Mutating a minibinder against a halobacterial acyl-CoA dehydrogenase family protein

A tryptophan on one of the target's helices is the landmark of this site, with small and aliphatic residues around it and a group of arginines and lysines nearby. The target is an acyl-CoA dehydrogenase family protein from Halobacteria, possibly just one domain of it, and the binder is a helical miniprotein of 87 residues.

Target sequence: MGEIDRGFQTAMNWIGAGRIKIAASAVGSSQYLLDLATDYARDRETFGKPIGHRQGISFQLADLATDIEQVRQLYRYAAWKIDSGKRARKEESMAKLRGAQLNNDAADVAMQVYGGAGFMKDTPIERQYRSARVLRIFEGTDEIQKRTIARELI

Starting binder: SEEEAMEILEEILEILKEGGGSEESLEKILKILAKNIHSLALDVLSEIADIYDFYGGDEDKLEKAIFEMKNADDEEERLKIVEKYLQ

Predicted starting complex, target first:
Amino acid sequence: MGEIDRGFQTAMNWIGAGRIKIAASAVGSSQYLLDLATDYARDRETFGKPIGHRQGISFQLADLATDIEQVRQLYRYAAWKIDSGKRARKEESMAKLRGAQLNNDAADVAMQVYGGAGFMKDTPIERQYRSARVLRIFEGTDEIQKRTIARELI
Amino acid sequence: SEEEAMEILEEILEILKEGGGSEESLEKILKILAKNIHSLALDVLSEIADIYDFYGGDEDKLEKAIFEMKNADDEEERLKIVEKYLQ
Repeated sequence: MGEIDRGFQTAMNWIGAGRIKIAASAVGSSQYLLDLATDYARDRETFGKPIGHRQGISFQLADLATDIEQVRQLYRYAAWKIDSGKRARKEESMAKLRGAQLNNDAADVAMQVYGGAGFMKDTPIERQYRSARVLRIFEGTDEIQKRTIARELI
Repeated sequence: SEEEAMEILEEILEILKEGGGSEESLEKILKILAKNIHSLALDVLSEIADIYDFYGGDEDKLEKAIFEMKNADDEEERLKIVEKYLQ
């Protein structure tokens, strides 16, 4: 077996690449939901001002934006480690774990901002909300990643 | 399809709930993969690996088996790989 030299190793790193793909997809979906929620919060007005000026909404959007960036940087770091020929098992699991949690949080925030409009069938928010829930179908999904992370620490 | 992938994941989860990461479980999982690997996306394969590891399986062994199966010419060759990893 030769040394790992560049990019995702075609032979020996495909499982890690799969975990990173899952995390990247969750970040992409969460960014899309944030953009929808932000546009709606900017355009929808009550009492003469956009609802995005209410701190209960703006702070949730700020938290979501922060979490998106955190997970984006984490999966990019995991990818860099793999490209450099290093093991990134912990970082892969961290990115996958937080990505799934983030995507559910983003779906919930977007639905709260849209209110009843978000549940109309075939809206962009409704489709993403269903997709985010599907990602957590398996019982113990978070536990699988947490066990791996803990194993790498201890 | 996504529906087919989910059915395969559920089947593998049931195998692992019953037998853990045993050699018997690995045999059953590898036979499922030998039949279906051409239709399973990378993220689905990584999910299978995570579940297998969680139930006490050897993830590195599974990774090597899957890599060989993806490079095999047909199902007959993939079934030979199953036998290789049960010894």

All the structures and outcomes below are predicted by computer, and none has been checked at the bench. At the start, binder helix 3 runs from the target's W14 to its basic residues, helix 4 lies against target A11 through I15, and helix 1 touches target I137 and F138. Mutations are always in the binder, and each round starts from the best design so far, the parent sequence.

Round 1. D53→Y + F54→H + F67→K changes helices 3 and 4. On helix 3, D53 forms salt bridges with target R89 and R151, while F54 rests against target I144 and R147. On helix 4, F67 touches target A11. Computed binding goes down, and the parent sequence stays. The variant cannot be placed reliably, so there are no new contacts to read. Losing an acid beside the arginines is one plausible cost, but any of the three mutations could contribute.

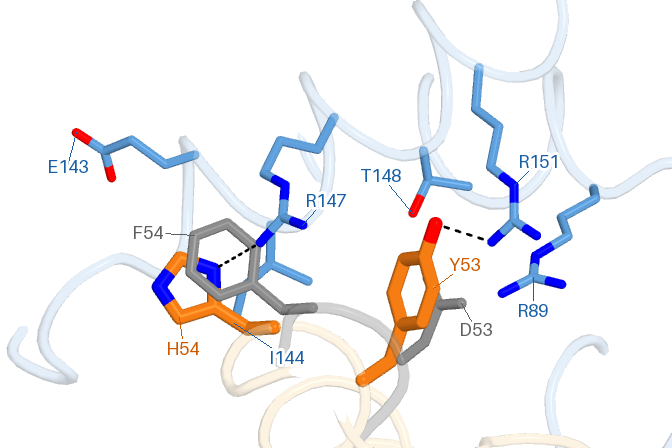
D53→Y + F54→H near target R89, I144, R147 and R151, with old side chains in gray, new ones in orange and target residues in blue. Here and below, any dashes link polar atoms that lie close in one sampled model; some don't hold up in repeat predictions, and the text doesn't count them.

Round 2. F54→Y + E59→I adds a hydroxyl to the ring beside target I144 and R147, and replaces a helix 4 glutamate that touches target I15 and pairs with R19 and R89. Predicted affinity is higher, and both mutations are carried forward. Y54 contacts target F138, G140, E143 and R147, while I59 keeps only the I15 contact. Binder D53 also gives up its bridge to target R89. The tyrosine's broader fit may outweigh the lost charge pairs, though its effect is not isolated.

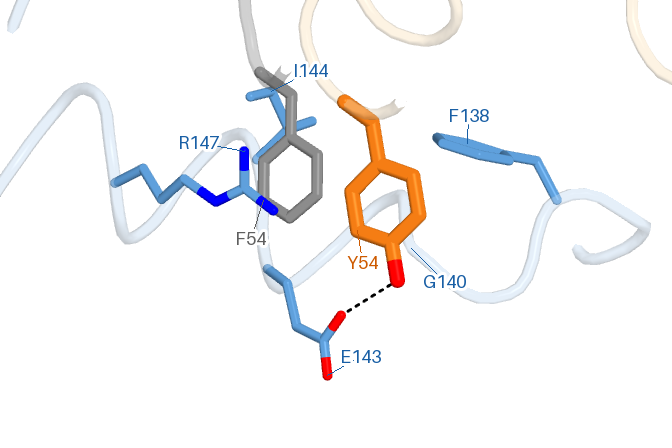
F54→Y with target F138, G140, E143, I144 and R147.

Round 3. A41→M + Y54→Q + I66→F alters a loop alanine that grazes target K21, the tyrosine lying against target F138, G140, E143 and R147, and a helix 4 isoleucine on target W14. Computed binding drops sharply, so all three are discarded. No dependable bound structure emerges. Glutamine may be a poor substitute for the flat ring at 54, or the larger residues at 41 and 66 may crowd the interface.

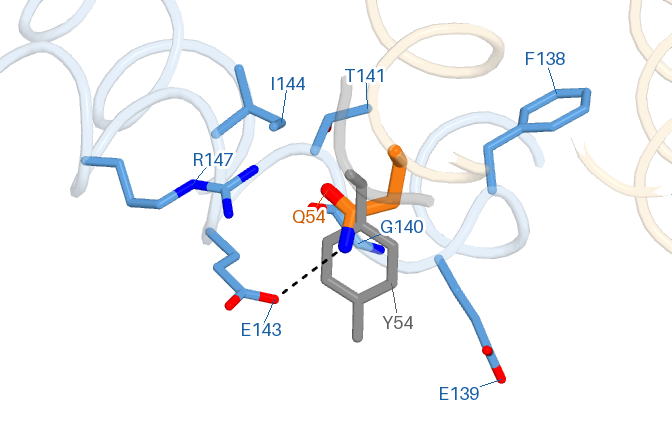
Y54→Q beside target F138, G140, E143 and R147.

Round 4. In D43→E + I59→E + D60→E, the outgoing D43 on helix 3 touches target K21 and I22, I59 touches target I15, and D60 has no consistent partner. Computed binding goes up, making this the parent sequence. The binder shifts on the target: E43 forms a salt bridge with K21, E59 recovers the bridges to R19 and R89, and E60 reaches M12. Long acidic side chains seem to suit this basic surface. Since position 59 reverts here, the isoleucine from round 2 is evidently dispensable.

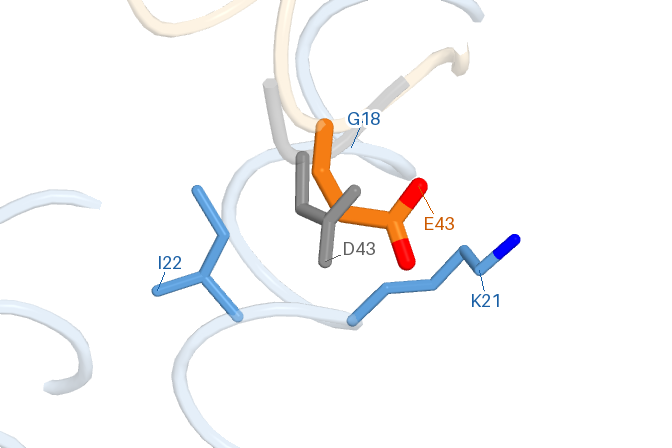
D43→E next to target G18, K21 and I22.

Round 5. E47→L + D50→E changes the middle of helix 3. E47 touches target I22 and pairs with K96, while D50 bridges target R19, R89 and K96 and hydrogen-bonds to Q145. Predicted affinity is much lower, and the pair is dropped. L47 only brushes target K96, V134, L135 and I137, and E50 keeps the aspartate's partners except R89. The likely cost is a weakened charge network with little hydrophobic packing in return. Binder L45 and S46 also lose touch with target W14 and G18, respectively.

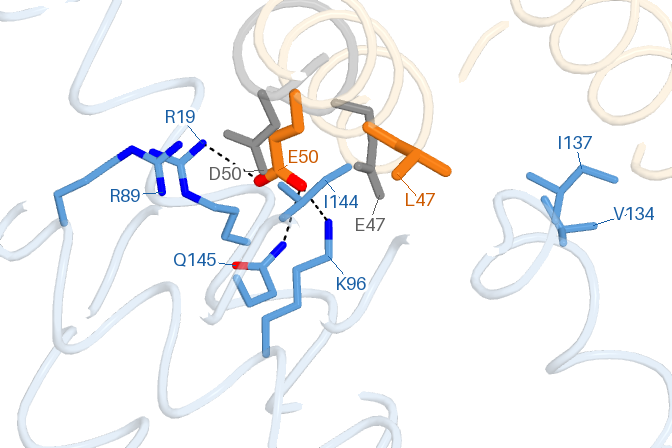
E47→L + D50→E among target R19, R89, K96, I137 and Q145.

Round 6. E63→D + F67→Y sits on helix 4, where E63 currently touches target I15 and pairs with R19, and F67 lies on target A11 and W14. The result is higher predicted affinity, and both mutations join the parent sequence. D63 loses the salt bridge but fits against target A11, M12 and I15, while Y67 adds target T10 to the ring's contacts. A closer fit along this target helix probably explains the gain, with the credit undivided between the two.

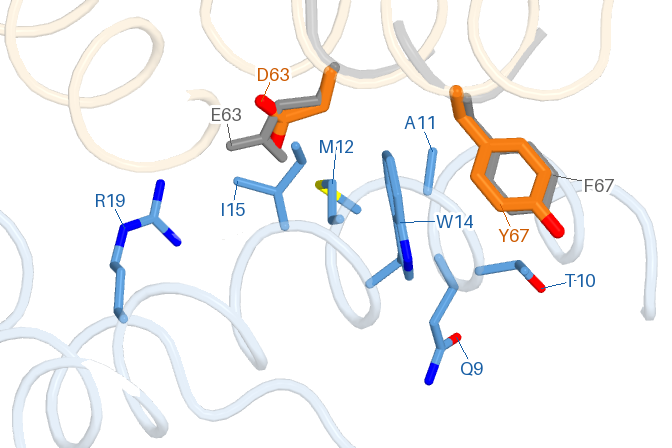
E63→D + F67→Y along target T10, A11, M12, W14, I15 and R19.

Round 7. E10→K + L13→E moves to helix 1, where E10 makes no lasting target contact and L13 leans on target F138. Computed binding falls a long way, and neither is kept. K10 still has no partner, and E13 only skims target F138 and E139. Binder L42, L45 and D50 also lose packing against target I15, W14 and R19, respectively. A carboxylate may be poorly suited to a spot beside an aromatic ring and another acid.

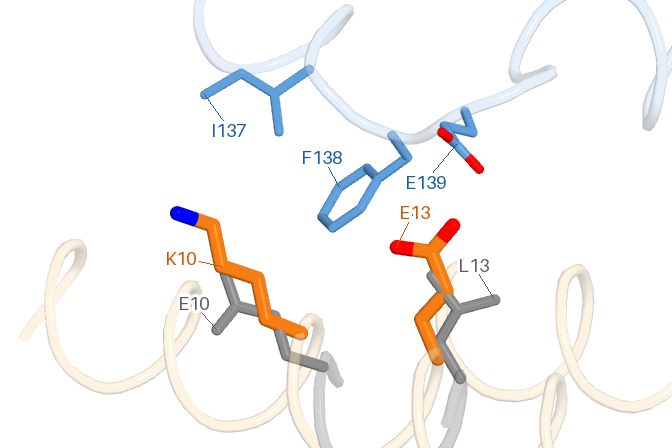
E10→K + L13→E with target I137, F138 and E139.

Round 8. L13→E + A49→S again replaces the leucine on target F138, this time along with a helix 3 alanine that lightly touches target I15 and R19. Predicted affinity is essentially unchanged, so the parent sequence stands. E13 again makes only glancing contact, while S49 hydrogen-bonds to target R19 and binder E60 picks up target F8. These gains might offset a cost at 13, or L13→E may cost less than round 7 suggests.

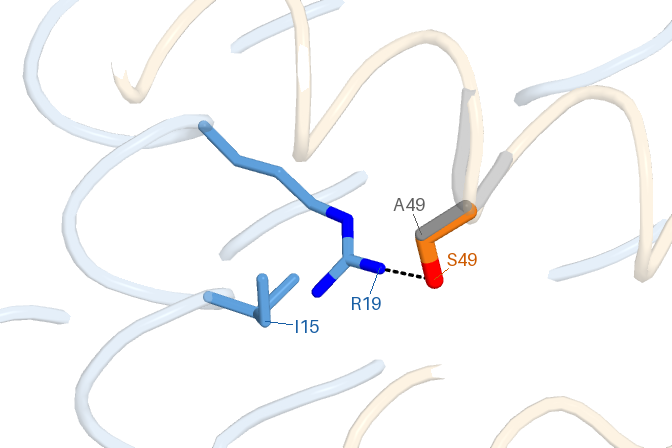
A49→S beside target I15 and R19.

Round 9. D63→W + Y67→R + K70→Y rewrites one face of helix 4. D63 contacts target A11, M12 and I15, Y67 covers target T10, A11 and W14, and K70 also rests on W14. Computed binding goes down steeply, and the set is rejected. With no trustworthy placement of the binder, the cause is a guess: tryptophan may be too large at 63, and arginine may not reproduce the ring packing at 67.

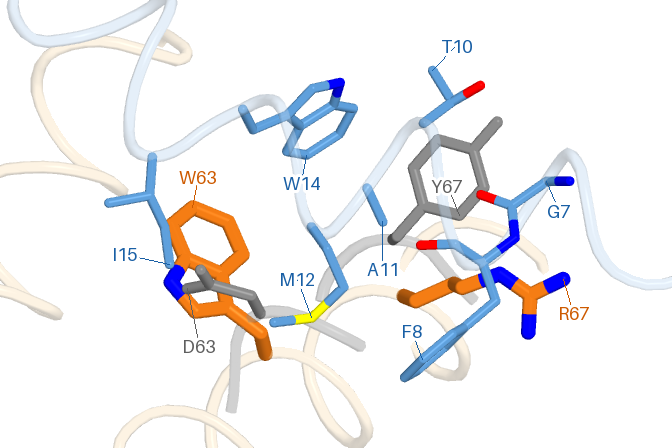
D63→W + Y67→R near target T10, A11, M12, W14 and I15.

Round 10. L13→E + N71→Q swaps the leucine on target F138 and lengthens a helix 4 asparagine that has no stable target contact. Predicted affinity comes out far lower, leaving the parent sequence in place. E13 hardly reaches F138, Q71 finds no partner, and helix 3 loses the same packing as in round 7. Together, the three rounds with L13→E suggest that it is costly and that A49→S may compensate, although neither is tried alone.

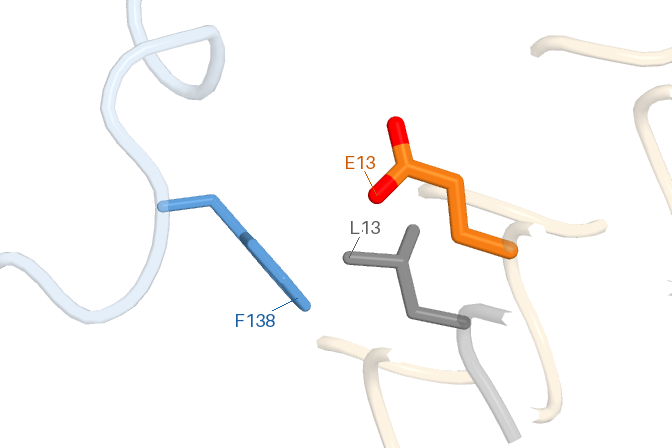
L13→E and target F138.

Round 11. E47→W + Y67→W replaces the glutamate that touches target I22 and pairs with K96, plus the tyrosine on target T10, A11 and W14. There is a large fall in computed binding, and both are discarded. W47 contacts target I22, K96, I137, F138 and T141 but cannot form the salt bridge, and W67 retains only W14. The extra surface at 47 apparently does not make up for the lost charge pair, the reduced helix 4 contact, or both.

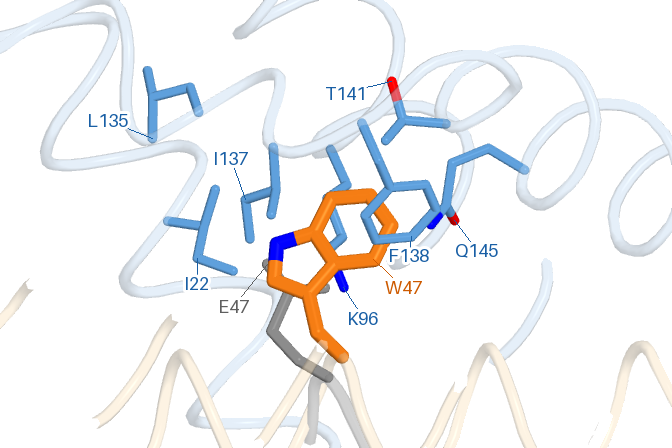
E47→W among target I22, K96, I137, F138 and T141.

Round 12. E47→Q + Y67→R puts polar residues at the same positions, where E47 meets target I22 and K96 and Y67 meets target T10, A11 and W14. Predicted affinity is much lower, and the parent sequence is retained. The model gives no reliable arrangement for the complex. Glutamine is close to glutamate in size, which hints that charge matters at 47, but Y67→R also appears in round 9 and could explain the loss itself.

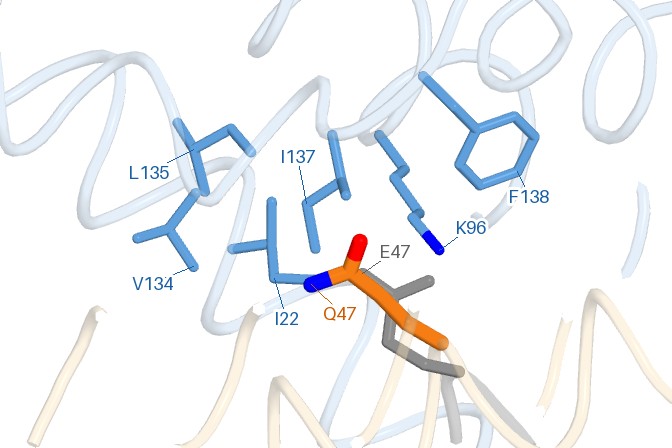
E47→Q with target I22, K96, V134, L135, I137 and F138.

Round 13. L42→F + E47→F adds two rings to helix 3. L42 nestles against target W14, I15, A17 and G18, and E47 contacts target I22 and K96. Computed binding goes far down, so neither carries forward. The binder's position is too uncertain to assign contacts. Leucine lies close to the target helix at its alanine and glycine, where a rigid ring may not fit, and the acid at 47 is again missing.

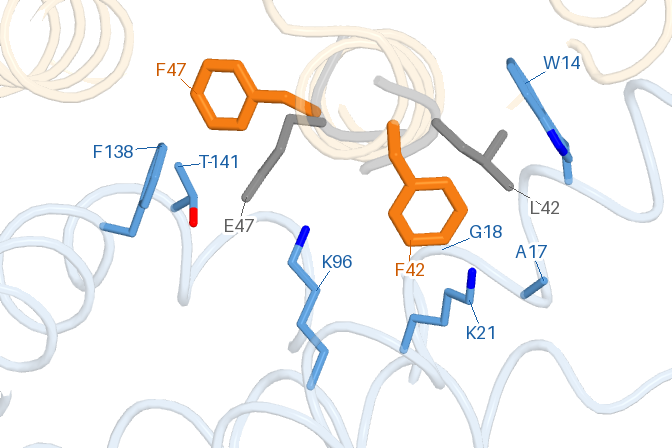
L42→F + E47→F near target W14, A17, G18, K96 and F138.

Round 14. S46→V + D53→Q + D63→F replaces a helix 3 serine facing target G18, the aspartate paired with target R151, and the aspartate on target A11, M12 and I15. Predicted affinity is lower by a wide margin, and the mutations are dropped. V46 touches target I15, G18 and I22, Q53 trades the salt bridge for contact with target I144, and F63 sits on target W14 and I15. Binder L42 loses target I15 and A17, so added bulk may be displacing existing packing, on top of the lost charge pair.

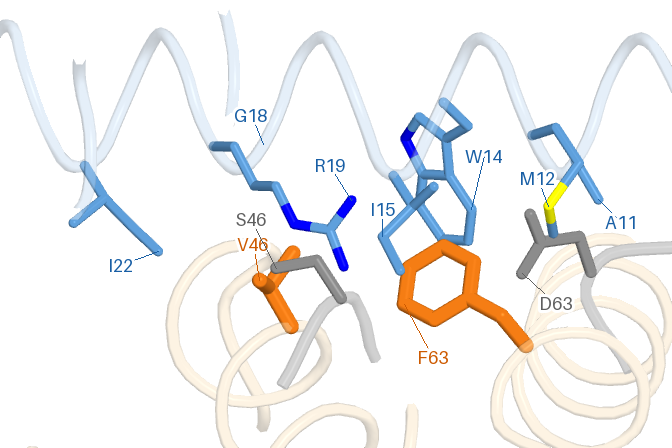
S46→V + D63→F along target A11, M12, W14, I15, G18 and I22.

Round 15. L9→I + Y54→K changes a helix 1 leucine on target F138 and the tyrosine that now lies against target E143, I144 and R147, with a hydrogen bond to E143. Computed binding decreases greatly, and the parent sequence stays. No convincing complex is predicted. Lysine would remove the ring and put a positive charge near target R147, though the β-branched isoleucine could also disturb helix 1.

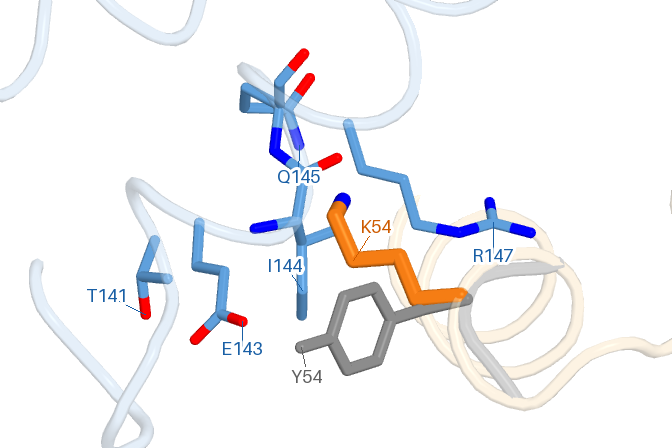
Y54→K, laid onto the parent sequence's pose, with target T141, E143, I144, Q145 and R147.

The best design overall is the one from round 6, with far higher predicted affinity than the start and a confidently modelled interface. It carries D43→E + F54→Y + D60→E + E63→D + F67→Y, with position 59 back at its original glutamate.

Final binder: SEEEAMEILEEILEILKEGGGSEESLEKILKILAKNIHSLALEVLSEIADIYDYYGGDEEKLDKAIYEMKNADDEEERLKIVEKYLQ

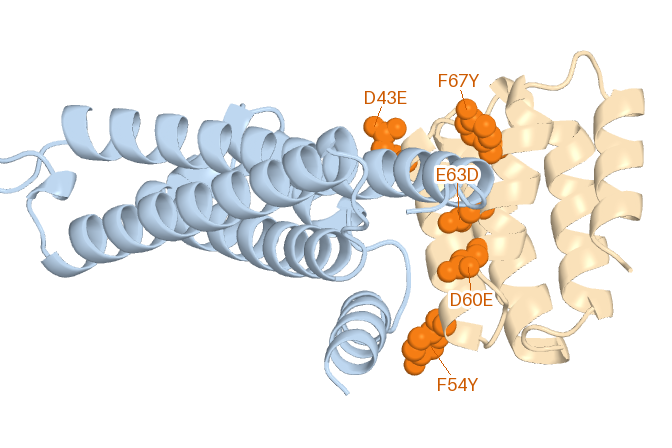
The final complex, with the target in pale blue, the binder in pale orange and the side chains that differ from the start as orange spheres.

For this target, the predictions favor acids facing the basic residues. Binder E47 pairs with target K96, D50 with R19, R89 and K96, D53 with R151, E59 with R19 and R89, and E60 with R87. Every variant that replaces E47 has much lower predicted affinity, although each carries another mutation. Position 59 appears more forgiving.

Around target W14 and I15, the predictions favor a close fit: aliphatic residues at binder 42, 45 and 66, small ones at 46 and 63, and tyrosine at 67. At the edges, they favor glutamate at 43 against target K21 and I22, tyrosine at 54 against target E143 and R147, and hydrophobic residues at 6, 9 and 13 over target I137 and F138.

The changes to avoid, judging from combined mutations, are neutralizing binder 47 or 53, adding bulk at 42, 46 or 63, replacing the ring at 54 or 67 with a flexible polar or basic side chain, and probably putting an acid at 13. All the net mutations are conservative, adjusting an acid's length or adding a hydroxyl to a ring already in place.